Engineer: Which surface of the target does this nanobody cover? The target is an archaeal OB domain-containing protein.

Target sequence: MQNKHTRDQPKDERTKSILSDMKNHTNEKSDNNARQKVTDLLPNEVIHRVELVVLRRYPRRLVNSANYTGSLAAACGRDETGLVGIVLWGEQVNRVKAGDVIRIENGWCRSRDGEIIVSTGRNGSLMILDR

Starting nanobody: EVQLLESGGGEVQPGGSLRLSCAASGFTVSQSFMSWYRQAPGKQREWVSTIVFFFFIEYAESVKGRFTISRDNAKNTLYLQMSSLRAEDTAVYYCAKTDFILKRSGLRTEIYWGQGTLVTVKP

Predicted starting complex, target first:
């Protein structure tokens, strides 16, 4: 359960450092592509790799559509360049919490009301990098 | 320096309407979690509404359907349109900006407050 009380508030330097360090350690396992920044994302395009801090996770919804039946939750996340909407599917809804640093690979970017939203789509993956 | 300046409060009859404004400086409203809170006499400050993007809008149950949060990104200004006002809506209304800071101990918040604007709904 997240605490919303104000505390000692250093700037967002740690998020930038964590993301930078992960990019520099590519010899473990990598597709050899640089991570995209939120400002680089374009609607209706595949997301190769994006890394975000989850700031807020909204309540679960049940969806029954032609393309998906199951749990869904919206979230808001960011990197050093901006805020972005996130759609979480199925078990991702249970795994992802506010405060997580997540990576989405082979995901999908869409636009809603002029603002971008990212998700794993059909073929992408979501990994929790730091909690 | 983060600054939040509310305006638009005043006296209104039950069932009336008011529009509150919050002029912001020192940061970009469109890239921030922006909220309205209120504090009635003798009560704790309570959340009213939050906007993040046009599609992440939330309302307290007590105001849903009567209040509308919005923003004008060109003017860097947050709004609260209040309608169907009731006596229990009497309060000082505060504009708020929430910052999120990721620390090793978890996600922390810092809330920046305006000075508030008084809304009085006459009996």

Analyst: Mostly beta strands, where the target's nonpolar L55, C76 and L83 lie alongside charged R56 and E115. Numbering runs sequentially along each chain, not by an antibody scheme. All structures and outcomes here come from computation rather than experiment.

Engineer: So if I introduce F100S in the nanobody's CDR3, does binding go down?

Analyst: Yes, predicted binding drops. F100 rests against target L55 and makes a backbone hydrogen bond to target R78. The serine variant has no reliable placement, perhaps because a small polar side chain cannot cover that leucine. The starting sequence remains the working design.

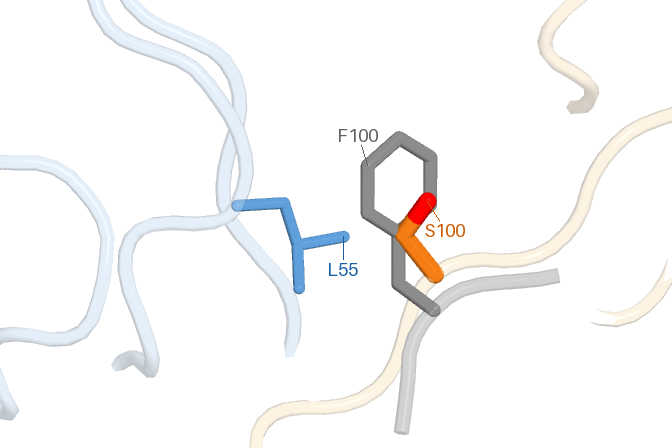
F100S beside target L55, with the old side chain gray, the new one orange and target residues blue. Only one of the repeated predictions is pictured each time, with dashes for its possible hydrogen bonds; the description keeps to bonds found in a majority of the models.

Engineer: L107I, also in CDR3, would impair recognition of the target. True?

Analyst: True, modelled recognition suffers badly. L107 fits against target L55, A98 and G99, and with isoleucine no convincing complex emerges. Both are hydrophobic, so branching nearer the backbone may spoil the fit. Leucine stays.

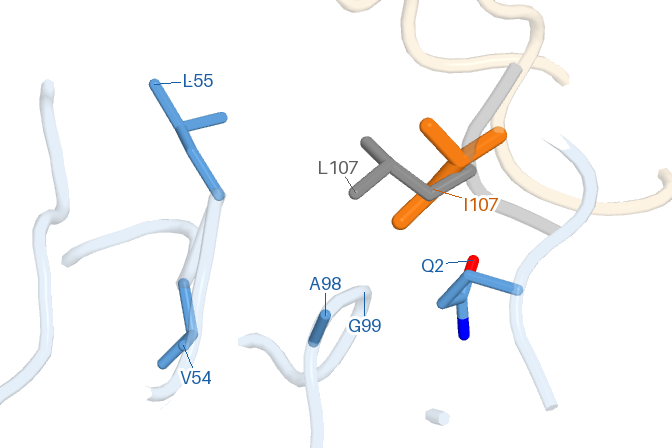
L107I laid onto the earlier pose, near target L55, A98 and G99.

Engineer: Does binding get worse or better with F100Y?

Analyst: Better, the prediction says, and Y100 enters the working design. Tyrosine keeps an aromatic ring on target L55, which serine cannot offer. However, the backbone hydrogen bond to target R78 disappears, as does one from binder F54 to target E115, so the contacts don't explain the gain.

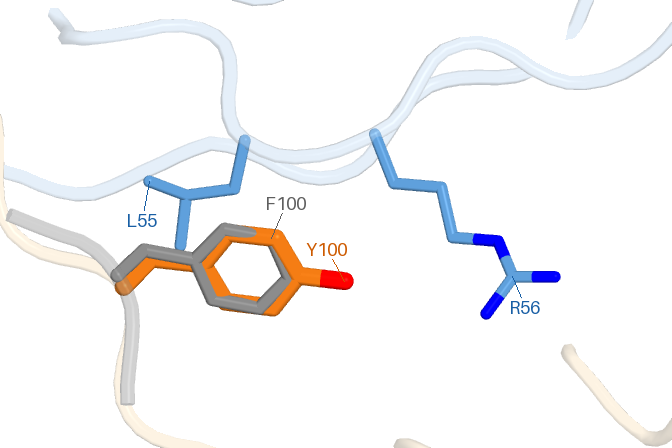
F100Y beside target L55 and R56.

Engineer: Tell me plainly whether E58W in CDR2 helps or harms.

Analyst: It harms predicted binding severely. Binder E58 forms a salt bridge with target R56 and lies against target Y58. Tryptophan removes the charge and adds bulk, either of which could explain why the variant finds no dependable pose. Glutamate is kept.

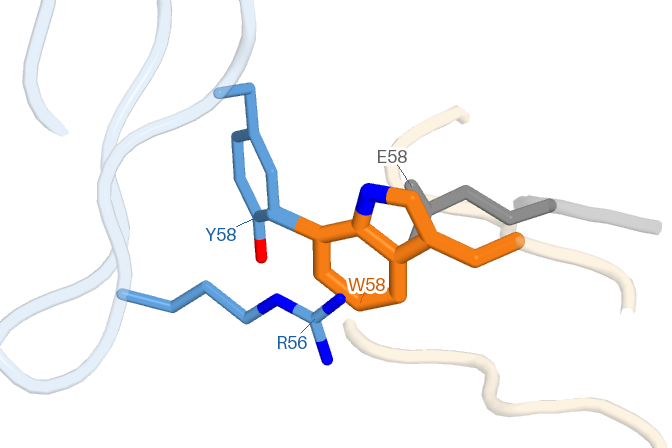
E58W beside target R56 and Y58.

Engineer: If I introduce S32G, F54W and L102I in one round, does binding go down?

Analyst: Yes, it is expected to drop sharply, so none is carried forward. In CDR1, S32 grazes target L83; in CDR2, F54 lies against target R112, D113 and E115; in CDR3, L102 meets target V53. The variant's placement is uncertain, and no single substitution can take the blame.

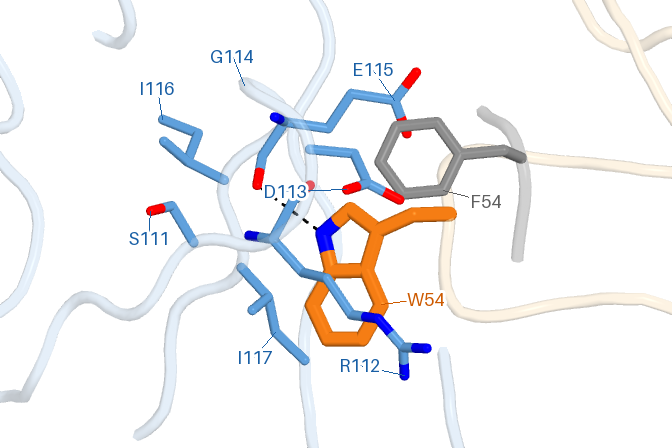
F54W among target R112, D113, E115 and their neighbours.

Engineer: Combining V29I, F33P and F54S would impair recognition. True?

Analyst: True, and heavily, by the prediction. In CDR1, V29 has no lasting target contact, but F33 spans target L55, R56, C76 and L83. Proline removes that aromatic ring and constrains the backbone, while serine removes the F54 ring. No clear binding mode remains to separate their effects, and the working design stands.

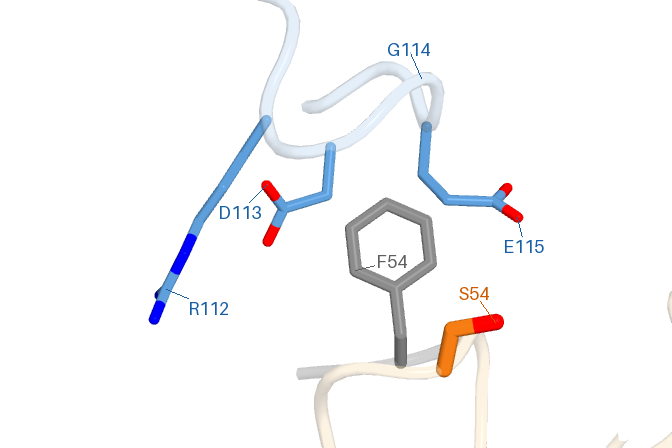
F54S laid onto the earlier pose, near target R112, D113 and E115.

Engineer: Is binding worse or better with T50Q, F54R and F56V, all in CDR2?

Analyst: Much worse, as modelled, and all are dropped. Binder T50 only brushes target R56, whereas binder F56 covers target Y58, A74, A75 and C76. Valine may leave that patch bare, and arginine at 54 may repel target R112. These are guesses, since the variant cannot be placed reliably.

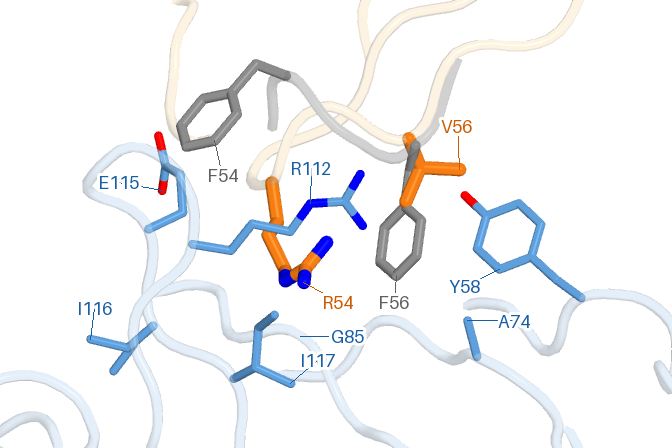
F56V and F54R laid onto the earlier pose, near target Y58, A74, R112 and E115.

Engineer: Do F53L, Y100F and K103A together help or harm?

Analyst: They help predicted binding, and all join the working design. In CDR2, L53 keeps target L83, V84 and E115 but gives up C76. The restored F100 stays on target L55 and regains its backbone hydrogen bond to R78. Neither lysine nor alanine at CDR3 position 103 holds a steady contact. Elsewhere, binder F54 recovers its backbone bond to target E115, and binder F55 reaches target G85. The credit belongs to the combination.

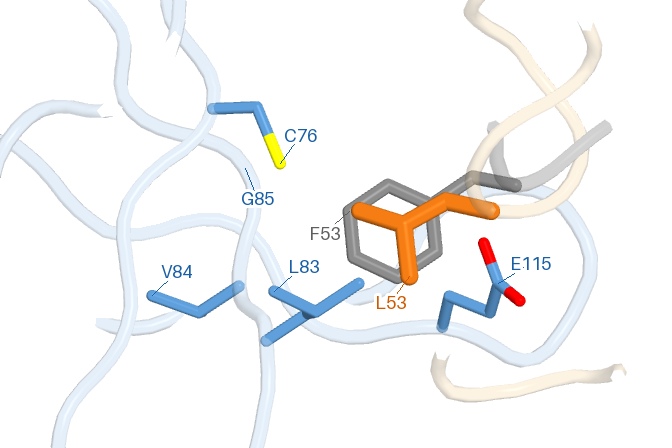
F53L beside target C76, L83, V84 and E115.

Engineer: So if I introduce V52Y in CDR2, does binding go down?

Analyst: Yes, computed binding drops steeply. V52 makes only glancing contact with target Y58, C76 and L83, yet the tyrosine variant has no trustworthy pose. Light contact need not mean spare room, and the ring may crowd this spot. Valine stays.

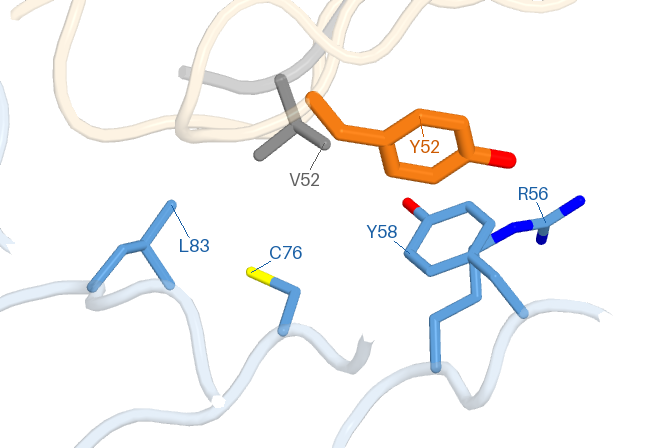
V52Y laid onto the earlier pose, near target Y58, C76 and L83.

Engineer: F33V would impair recognition. True?

Analyst: True, predicted recognition is greatly impaired, so F33 is retained. Its ring bridges target L55, R56, C76 and L83, and with valine the complex is poorly defined. Valine is nonpolar but probably too short to span that patch.

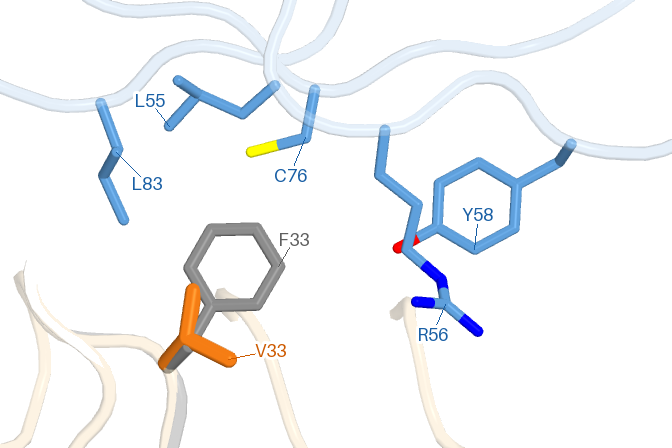
F33V laid onto the earlier pose, near target L55, R56, C76 and L83.

Engineer: Can you tell me whether binding gets worse or better with S32R?

Analyst: Worse, in the prediction, so serine remains. Arginine skims target L83 just as serine does, but the nanobody shifts position. Accommodating a long, charged side chain may be costly, though the contacts show no clear cause.

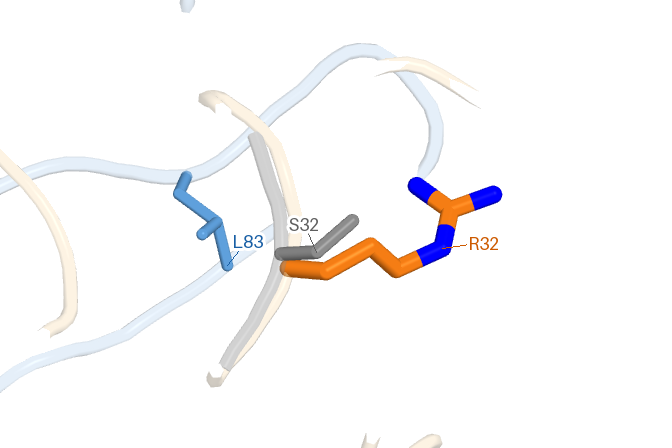
S32R beside target L83, with the old binder laid onto the new pose.

Engineer: Tell me plainly whether F33L helps or harms.

Analyst: It does great harm to modelled binding and is set aside. Where phenylalanine covers target L55, R56, C76 and L83, leucine yields no credible arrangement. It is larger than valine, so the result suggests that this patch needs the breadth of a flat ring.

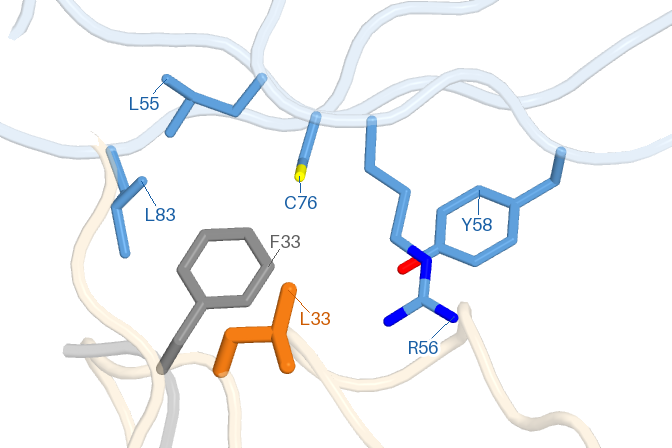
F33L beside target L55, R56, C76 and L83.

Engineer: If this round brings V52I, L53F and F55L, does binding go down?

Analyst: Yes, a large drop is predicted, and the working design is unchanged. The substitutions enlarge the lightly touching V52, restore a ring beside target L83 and V84, and remove one from target G85, E115 and I117. The resulting pose is unresolved. Earlier working designs accommodate F53, which casts suspicion on the other two, but neither is tested alone.

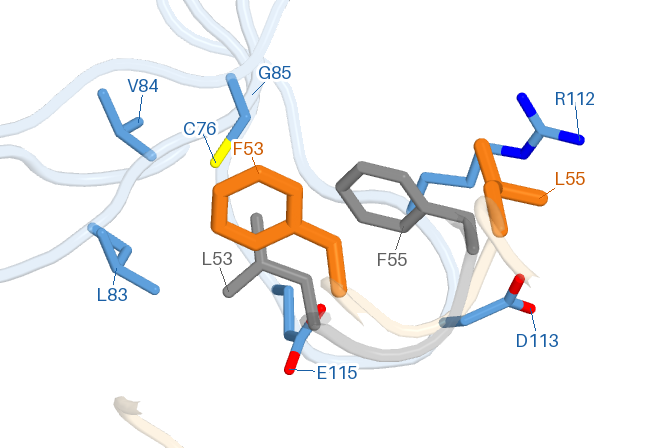
L53F and F55L laid onto the earlier pose, near target L83, V84, G85 and E115.

Engineer: Q31F in CDR1 would impair recognition. True?

Analyst: True, computed recognition is far poorer, so glutamine stays. Q31 hydrogen bonds to the backbone of target L83, which phenylalanine merely brushes. Binder F100 also loses its backbone bond to target R78, although binder F54 gains contact with target R112. The loss probably reflects a ring's inability to replace glutamine's hydrogen bond.

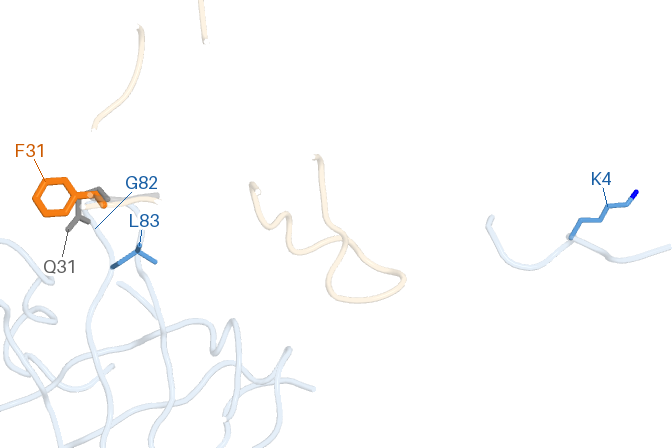
Q31F beside target K4, G82 and L83.

Engineer: Does binding get worse or better with F54S alone?

Analyst: Better, as predicted, and S54 enters the working design. F54 lies against target D113 and E115, with a backbone hydrogen bond to E115. Serine gives up D113, keeps both E115 interactions and adds a side-chain hydrogen bond, a plausible gain because a hydroxyl pairs well with a carboxylate. The pose also moves: binder F55 gains target R112, binder F100 loses its bond to target R78, and binder L102 leaves target G99. The earlier round containing F54S therefore probably suffers from F33P or V29I, though its background differs.

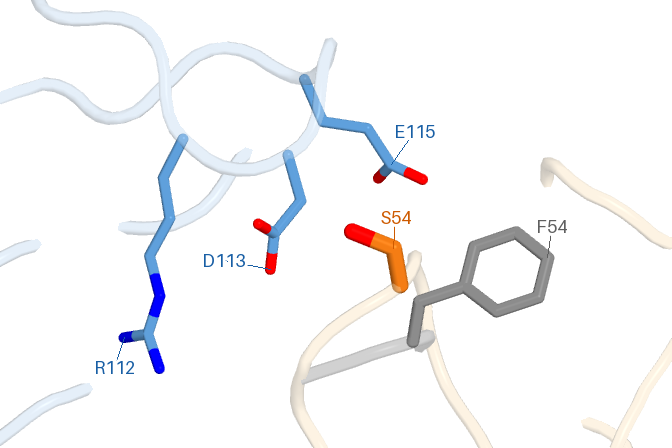
F54S beside target R112, D113 and E115.

Engineer: With S54 in place, does F33L help or harm?

Analyst: It harms predicted binding greatly again, and F33 stays. Leucine keeps target R56 but loses L55, C76 and L83. The nanobody shifts and its V52 meets target C76, apparently too little to replace the ring.

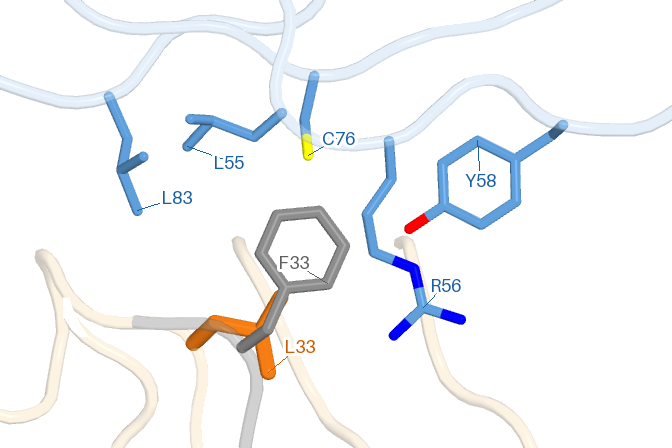
F33L among target L55, R56, Y58, C76 and L83.

Engineer: Which design ranks best overall?

Analyst: The one differing from the start by F53L, F54S and K103A. Its predicted binding ranks far above the start's, and its interface is modelled with confidence.

Its sequence: EVQLLESGGGEVQPGGSLRLSCAASGFTVSQSFMSWYRQAPGKQREWVSTIVLSFFIEYAESVKGRFTISRDNAKNTLYLQMSSLRAEDTAVYYCAKTDFILARSGLRTEIYWGQGTLVTVKP

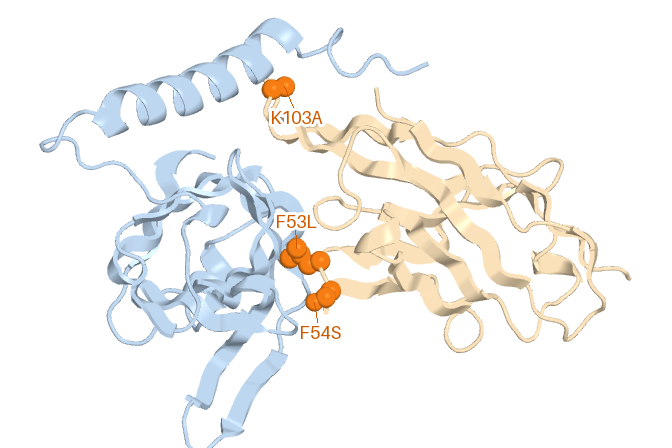
The final complex, with the target pale blue, the binder pale orange and side chains that differ from the start as orange spheres.

Engineer: What does this target want from a binder?

Analyst: The predictions favor closely fitted nonpolar side chains. Phenylalanine at binder position 33 covers target L55, R56, C76 and L83, while an aromatic ring at 100 and leucine at 107 also meet target L55. Binder L53, F55 and F56 extend the packing across the strands, though they are only varied in combinations.

They also favor matched polar partners: binder Q31 for the backbone of target L83, binder E58 for target R56, and binder S54 for target E115, which also forms a salt bridge with the nanobody's framework R71. They argue against aliphatic replacements at binder position 33, serine at 100, isoleucine at 107, arginine at 32, and bulky rings at 31, 52 or 58.